User: My target is a DUF4180 domain-containing protein from Enterobacterales, and my starting binder is an antibody Fv. How does the binder sit?
Target sequence: MSYAVQQIHDLCLVVFAEAGPMLKDENDVSLFIAPAFEHEAGMIALPVNRLDATFFQLRSGIAGAVLQKFINYRLRVALLGDITPWLAKSNALQDFVREANRGEQVWFLPSLAELEQRLSA
Starting design: VH: QVQLQQPGAELVKPGASVKLSCKASGYTFTDYNIHWVKQRPGRGLEWIGRINVEFLLIAYNEKFKSKATLQVDKPSSTAYMQLSSLTSEDSAVYYCARGDVSGEIDFDYWGQGTTLTVSS VL: QAVVTQESALTTSPGETVTLTCRSSTGPITEGHFVNWVQEKPDHLFTGLIGGTSNRIPGVPARFSGSLIGDKAALTITGGQTEDEAIYFCALKLGKTSVFGGGTKLTVL

In silico complex, binder last:
């Protein structure tokens, strides 16, 4: 699985490629935790096209289970890409994304450039 | 209550290998890491390595990377450390200890240690 | 390579407050080192006291507290008791590895 490693101030960031295995549920998180462990990363950046559609259907419980696993391992997560189609269908998802972006643990951002900008501020 | 059970002693010959066990009880084995620690008189405590039980992710002290192999058996809730090519310098007490998967709280519960004697 | 240094020995009396320290050769100790404190009593009886610099492990008496003081990590025993006579180790997380200090023998007279 392809990824790049970046250092931004004191944070080691692992950026996953758009091509690769899907993260369908919490059983797939080892694919992302292992590189973060190898590089002592504090954050991963994951393209949204690596996520199964059920992640964005909050009633599925997939988002909660996946994100909780990353929290337990003390990994911050940036989800990169356009999620407008799912936001348009769900007020609950809009609220979830808004609250996540106010915190430090999980961010939904359009691109790596915006993630880099936010980490540098 | 949380317990880590280790055999009290092992006697082995130089050049052999040994597999030390650490049986966990009183908690969900896959929710925590297991650490291994070496103690010799006058040499303090040396951290050997850690294994994440859930995903089998291992970190070793470089000094022990060619000496120790960490393993787990999830069905029996047992961690193992194999030590290879034994010499008298491997004679020590070896402990297993628990840590959380975040890495913030380590060494909260310890086994009673296995005394390994490497003797001709 | 990293050397973690502790006082070799300290003596206190019942009811007194004593502070044990832990110093790293690599520089100031920070919250990112996730300092752990461990007690060794006779016959190789090890128990964890403090993790993550200041978090008391469940069941540990409230007289034990952990902190950072200047460049060092500290374990403070407020109102020490005779059963606190033991060897105390700190451990630092340095990258993927952990490093133990040499241990402090605390005598309670």

Advisor: I'll write H: for the heavy chain and L: for the light chain, numbering each sequentially along the sequence shown. Everything here is computed: a structure prediction model supplies the poses and judges the binding changes, and no lab measurement stands behind either.

In the starting pose, the binder covers helical residues V29, S30, I33, A34, F37, K69, N72 and Y73 of the target, plus loop residues E40 and R74. H:F55 packs against V29, S30, I33 and Y73, while H:L57 lies on A34 and F37, and H:R50 also packs on F37. H:N52 and H:E54 both hydrogen-bond to Y73, and H:E54 forms a salt bridge with K69. H:V101 packs on Y73. H:S102, H:E104 and L:F34 gather around R74, with H:E104 pairing its charge. L:K96 packs on F37 and E40 and forms a salt bridge with E38.

User: Start with H:R50K+H:L57D+L:F34Y. The old residues pack on F37, on A34 and F37, and on R74, respectively. Any binding benefit?

Advisor: None is predicted; the combination is a large liability. The model finds no pose it trusts, so the new contacts can't be read. H:L57D puts a charge where a greasy side chain met A34 and F37, a plausible problem, but the three mutations can't be separated. The starting design remains the baseline.

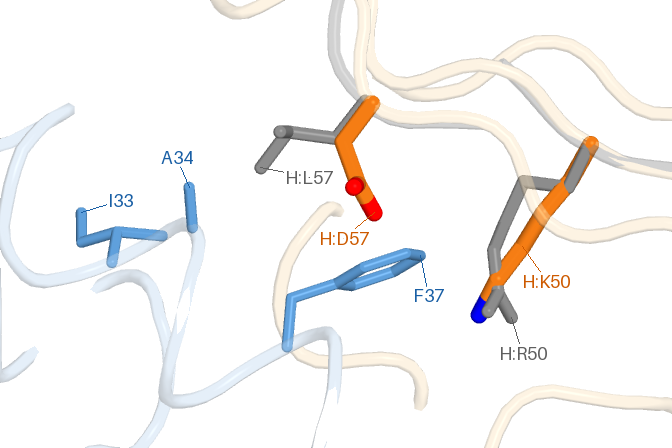
H:R50K and H:L57D laid onto the earlier pose, with old side chains gray, new ones orange, and the target's I33, A34 and F37 blue. Dashes in these pictures mark polar contacts in a single prediction; the discussion ignores those that don't recur across predictions.

User: Next, H:N52D alone. N52 hydrogen-bonds to Y73 and packs on it. Does the variant outperform the baseline at binding?

Advisor: Yes, it is predicted to outperform it. D52 keeps both contacts with Y73. Nearby, H:V101 gains packing on N72, while H:E54 loses its hydrogen bond to Y73. Those small trades don't clearly explain the gain; the new negative charge may contribute. H:N52D joins the baseline.

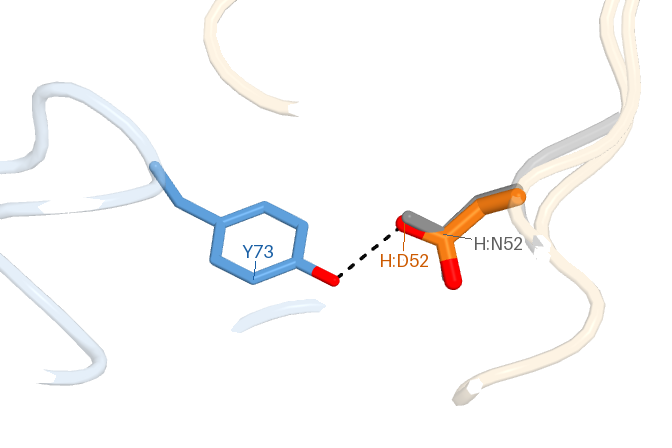
H:N52D beside the target's Y73.

User: Now imagine a version that differs from that baseline only by H:D52E+H:F55L+L:G95A. D52 holds Y73, F55 packs on V29, S30, I33 and Y73, and L:G95 just grazes E40. How would its affinity compare?

Advisor: Much lower than the reference, by prediction. Again there is no reliable pose to inspect. H:F55L gives up an aromatic ring at a busy contact point, which could hurt, but the trial doesn't show which mutation is responsible. The baseline stays put.

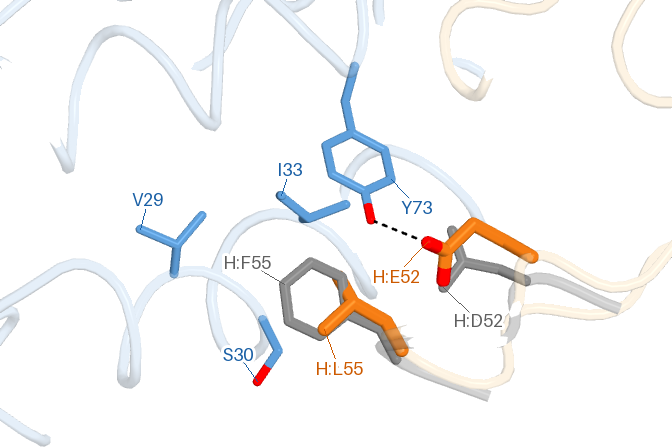
H:D52E and H:F55L near the target's V29, S30, I33 and Y73.

User: Try H:N33V. N33 is in CDR-H1 and has no steady contact with the target. Is the variant a stronger binder than the baseline, or a weaker one?

Advisor: A stronger binder, according to the model. V33 doesn't make steady contact with the target either, so the contacts don't explain the improvement. H:N33V is carried forward alongside H:N52D.

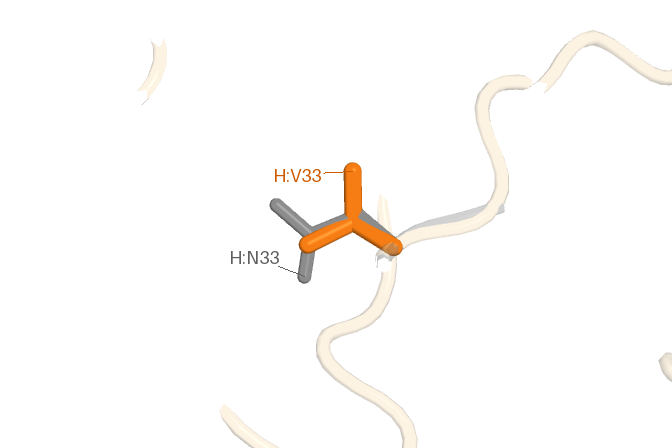
H:N33V, with no target residue close enough to be drawn.

User: What about H:S102Q? S102 packs on R74 from CDR-H3. Any binding benefit?

Advisor: No, the prediction is a large loss. Q102 still packs on R74, and its backbone hydrogen-bonds to that residue, but neighbouring H:V101 no longer packs on N72. The longer side chain may crowd this spot. The mutation is dropped.

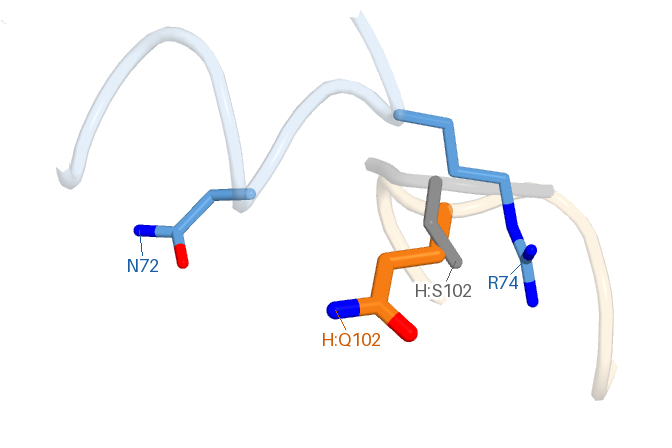
H:S102Q near the target's N72 and R74.

User: Then H:R50K+H:I58V+L:G95V. R50 packs on F37, I58 only skims F37, and L:G95 only skims E40. Does this variant outperform the baseline?

Advisor: No, it is predicted to underperform badly. K50 keeps F37 and adds a salt bridge with E40, and V58 still skims F37. L:V95 now lies near Q7 and H39 instead. H:V33 and H:D52 gain packing on F37, and H:L57 gains I33. Against that, H:V101 loses N72, and L:K96 loses both its packing on F37 and its hydrogen bond to the backbone of E38. The new charge pair evidently doesn't make up for the rest, though no single mutation can be blamed. The baseline is unchanged.

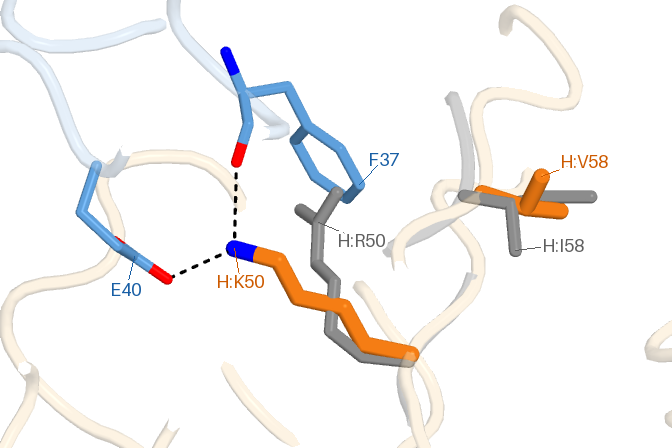
H:R50K and H:I58V near the target's F37 and E40.

User: Imagine the baseline changed only by H:D106S+L:F34D+L:K96N. D106 has no steady contact, and L:F34 packs on R74. L:K96 packs on F37 and E40, has a salt bridge with E38, and hydrogen-bonds to the backbone of E38 and, through its own backbone, to E40. How would affinity compare?

Advisor: Higher than the reference, as modelled. L:D34 forms a salt bridge with R74. L:N96 gives up its links to E38, but its side chain hydrogen-bonds to the backbone of F37, and its packing and backbone bond to E40 remain. S106 still makes no steady contact, and L:K93 now sits near R74, a like charge. Opposite charges at L:D34 and R74 plausibly help, but the credit belongs to the trio. All three mutations enter the baseline.

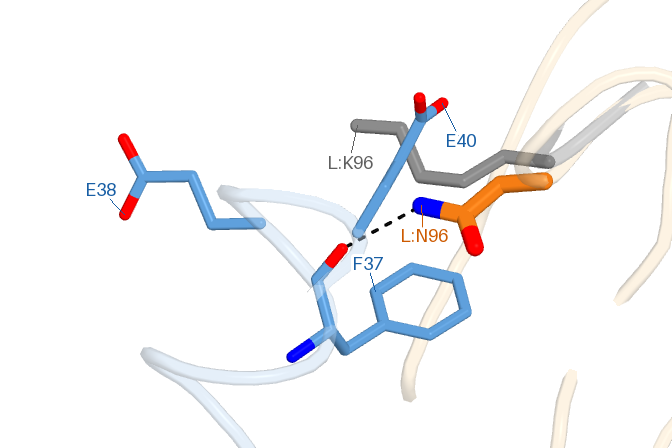
L:K96N near the target's F37, E38 and E40.

User: Next is H:E54Y+H:S102G+L:N96V. E54 has the salt bridge with K69, and S102 packs on R74 and bonds to it through its backbone. L:N96 has the F37 and E40 contacts you just described. Stronger binder, or weaker?

Advisor: A much weaker one, by prediction. Y54 packs on K69 and hydrogen-bonds to N27, but the salt bridge is gone. G102 keeps the backbone bond to R74 and adds one to the backbone of N72, without the packing. L:V96 retains only its packing on F37. Lost charge pairing and polar contacts could explain the drop, with the shares unknown. The baseline holds.

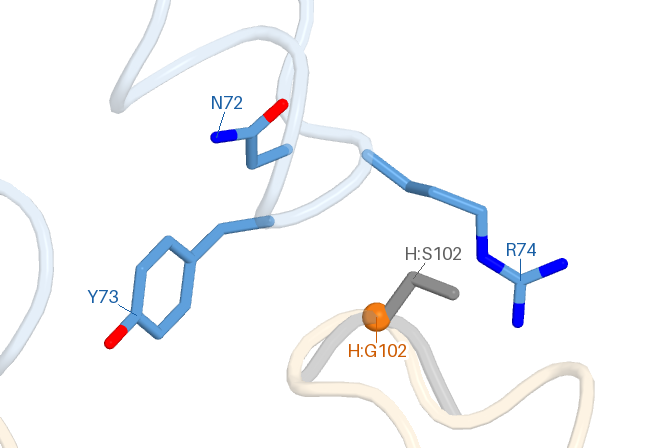
H:S102G near the target's N72, Y73 and R74.

User: H:F55W swaps one aromatic residue for another. F55 packs on V29, S30, I33 and Y73. Any binding benefit?

Advisor: None predicted; it's a liability, though not among the large ones. W55 packs on S30 and Y73 and gains a hydrogen bond to Y73, but loses V29 and I33. The bulkier ring probably fits this nonpolar patch less well. F55 stays.

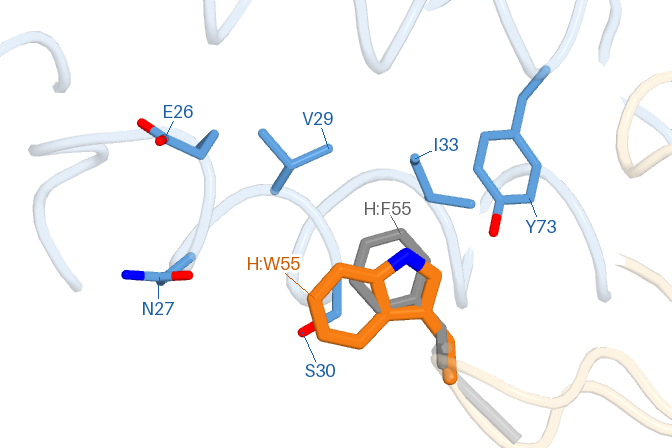
H:F55W near the target's E26, N27, V29, S30, I33 and Y73.

User: Consider H:V101D. V101 packs on N72 and Y73. Does it outperform the baseline?

Advisor: No, the model has it underperforming by a wide margin. D101 packs on the same two residues, so the contact list alone doesn't explain the loss. A charge replacing a nonpolar side chain is the likeliest culprit. V101 is kept.

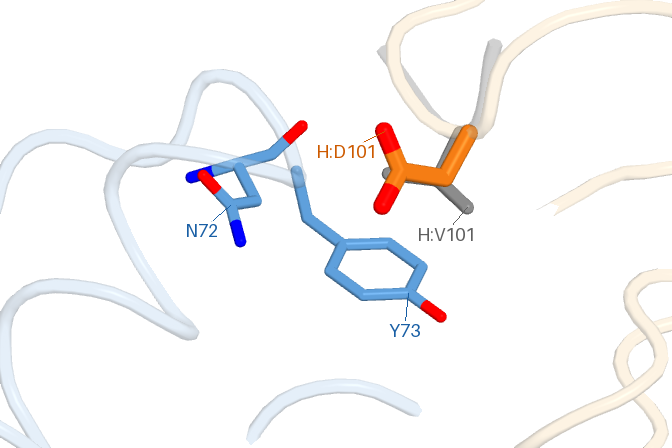
H:V101D near the target's N72 and Y73.

User: Imagine H:D52L+L:G95P+L:N96S on the baseline. D52 hydrogen-bonds to Y73 and packs on it, L:G95 brushes E40, and L:N96 holds F37 and E40. How would affinity compare?

Advisor: Far lower than the reference, by prediction, with no dependable pose to examine. Leucine can't replace aspartate's side-chain hydrogen bond, which may matter, but this trio doesn't isolate it. The baseline is unchanged.

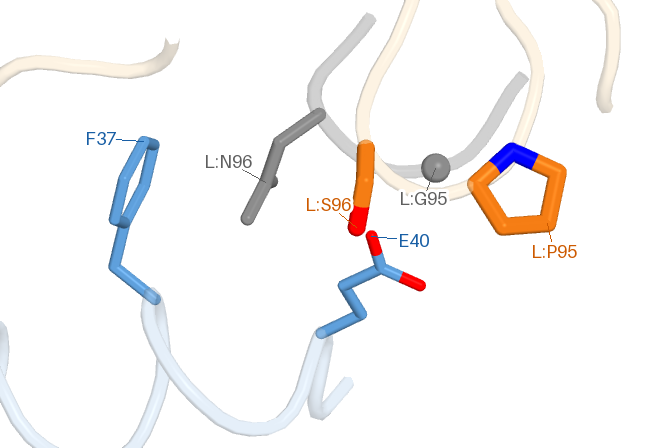
L:G95P and L:N96S laid onto the earlier pose, near the target's F37 and E40.

User: H:G103P changes a CDR-H3 glycine that just brushes R74. Stronger binder, or weaker?

Advisor: A much weaker one is predicted. P103 packs on R74, yet neighbouring H:S102 loses its backbone hydrogen bond there, and L:K93 no longer sits close to R74. Proline is rigid where glycine is flexible, so the loop may be unable to keep its preferred shape. G103 stays.

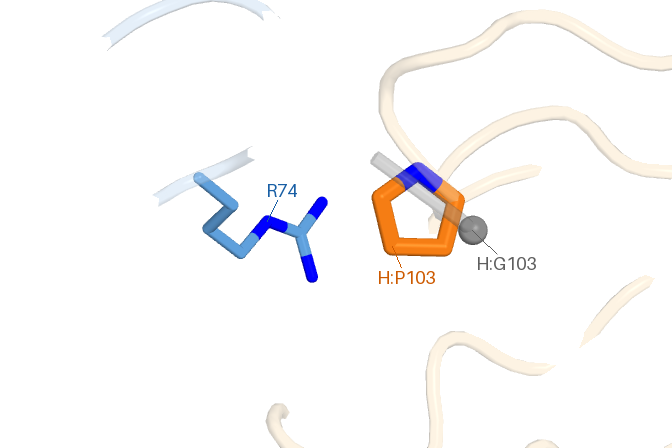
H:G103P beside the target's R74.

User: Now H:L57E by itself. L57 packs on A34 and F37. Any binding benefit?

Advisor: None; the model predicts a large loss and offers no trustworthy pose. The likely reason is a negative charge placed against a nonpolar surface. Here the mutation stands alone, so the predicted harm is its own. L57 remains.

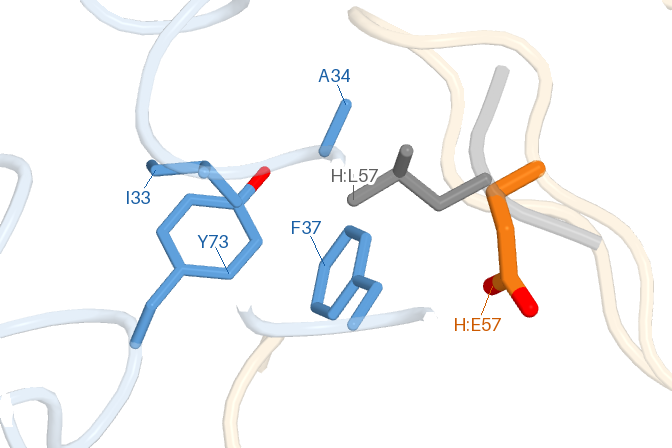
H:L57E near the target's I33, A34, F37 and Y73.

User: H:E104Q removes a charge. In the current baseline, E104 only grazes R74, without the salt bridge seen at the start. Does the variant outperform?

Advisor: No, the two are predicted to perform alike. Q104 grazes R74 in the same way. With no close charge pair here to lose, neutralizing the side chain probably costs little. The baseline keeps E104.

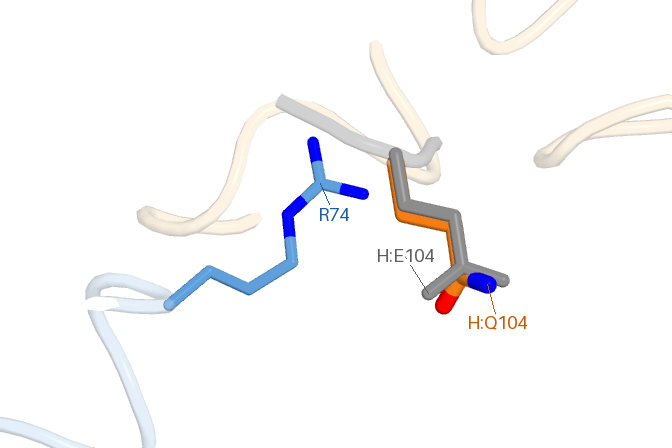
H:E104Q beside the target's R74.

User: Imagine only H:L57S+H:A59S+L:G95A. L57 packs on A34 and F37, A59 skims F37, and L:G95 skims E40. How would affinity compare?

Advisor: Much lower than the reference, by prediction. S57 reaches F37 but not A34, while S59 and L:A95 still only skim their neighbours. H:E104 gains a salt bridge with R74, but H:F55 loses V29, and the backbone bonds from H:S102 to R74 and from L:N96 to E40 disappear. Serine's small, polar side chain probably covers the greasy patch poorly, though the mutations came together. The baseline stands.

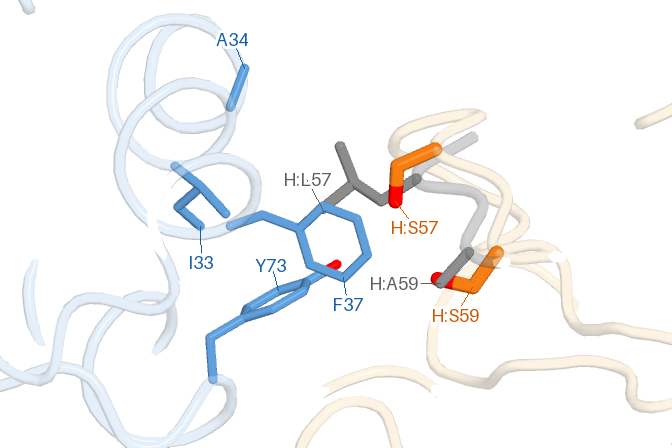
H:L57S and H:A59S near the target's I33, A34, F37 and Y73.

User: Take H:D52L alone, then. D52 still packs on Y73 and hydrogen-bonds to it. Stronger, or weaker?

Advisor: A far weaker binder, as predicted. L52 packs on F37 and Y73, and H:E54 regains a hydrogen bond to Y73. That evidently doesn't compensate for losing aspartate's charge and its own hydrogen bond. D52 stays.

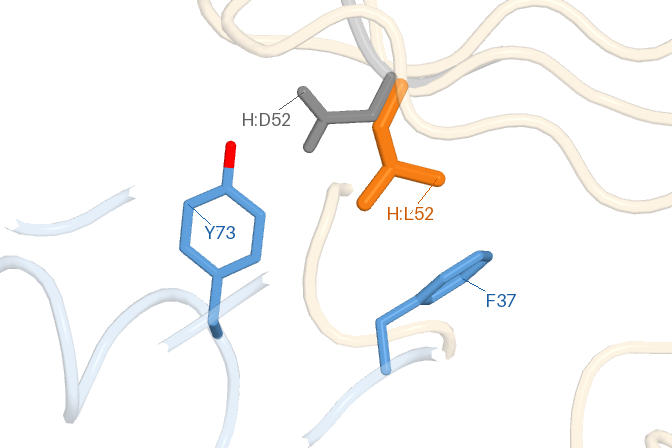
H:D52L near the target's F37 and Y73.

User: And H:V101T? V101 packs on N72 and Y73. Any binding benefit?

Advisor: No benefit and no harm, by prediction. T101 still packs on Y73, and its side chain hydrogen-bonds to the backbone of N72 in place of the old packing. H:S102 trades its backbone bond to R74 for one to the backbone of N72, and L:K93 moves away from R74. Gains and losses seem to balance. The baseline keeps V101.

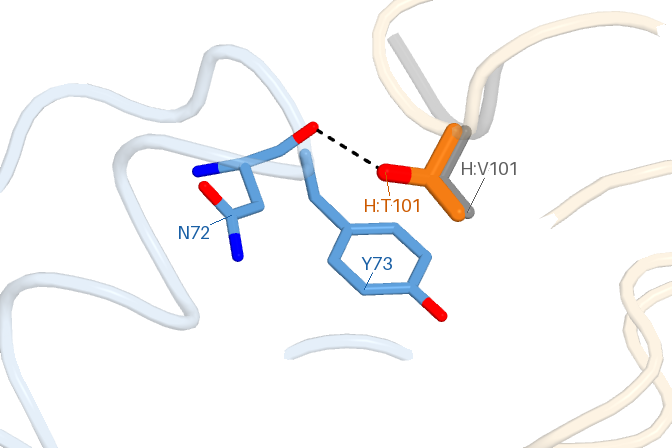
H:V101T near the target's N72 and Y73.

User: So which design comes out on top, and what does this target want from a binder?

Advisor: The best is the baseline as it now stands: the start plus H:N33V, H:N52D, H:D106S, L:F34D and L:K96N. It is predicted to bind far better than the start.
Final design: VH: QVQLQQPGAELVKPGASVKLSCKASGYTFTDYVIHWVKQRPGRGLEWIGRIDVEFLLIAYNEKFKSKATLQVDKPSSTAYMQLSSLTSEDSAVYYCARGDVSGEISFDYWGQGTTLTVSS VL: QAVVTQESALTTSPGETVTLTCRSSTGPITEGHDVNWVQEKPDHLFTGLIGGTSNRIPGVPARFSGSLIGDKAALTITGGQTEDEAIYFCALKLGNTSVFGGGTKLTVL

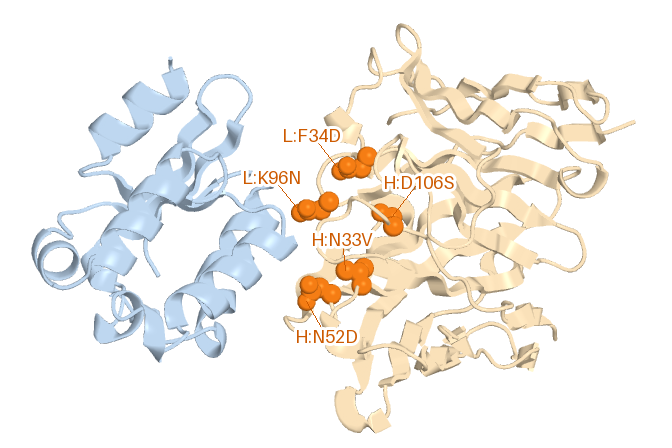
The whole final complex, target pale blue and binder pale orange, with the side chains that differ from the start as orange spheres.

The predictions favor a nonpolar core with polar and charged contacts around it. At H:55, phenylalanine suits V29, S30, I33 and Y73; tryptophan is worse, and leucine was tried only in a losing combination. At H:57, keep leucine against A34 and F37: glutamate alone is very harmful, and aspartate and serine appear only in combinations that fail.

Beside Y73, H:52 favors aspartate over asparagine and strongly disfavors leucine. H:101 accepts valine or threonine but not aspartate. H:E54 pairs with K69, and the one combination that removed that pairing did badly. Near R74, L:D34 offers an opposite charge and L:N96 holds F37 and E40, though both arrived with H:D106S and share its credit. In CDR-H3, keep H:S102 small, since glutamine is costly, and avoid proline at H:103. H:104 tolerates the loss of its charge. H:N33V helps for reasons the contacts don't show.

Above all, avoid putting charge against the A34 and F37 patch, and don't assume that an added contact means tighter binding: several variants gained one and were still predicted to be weaker.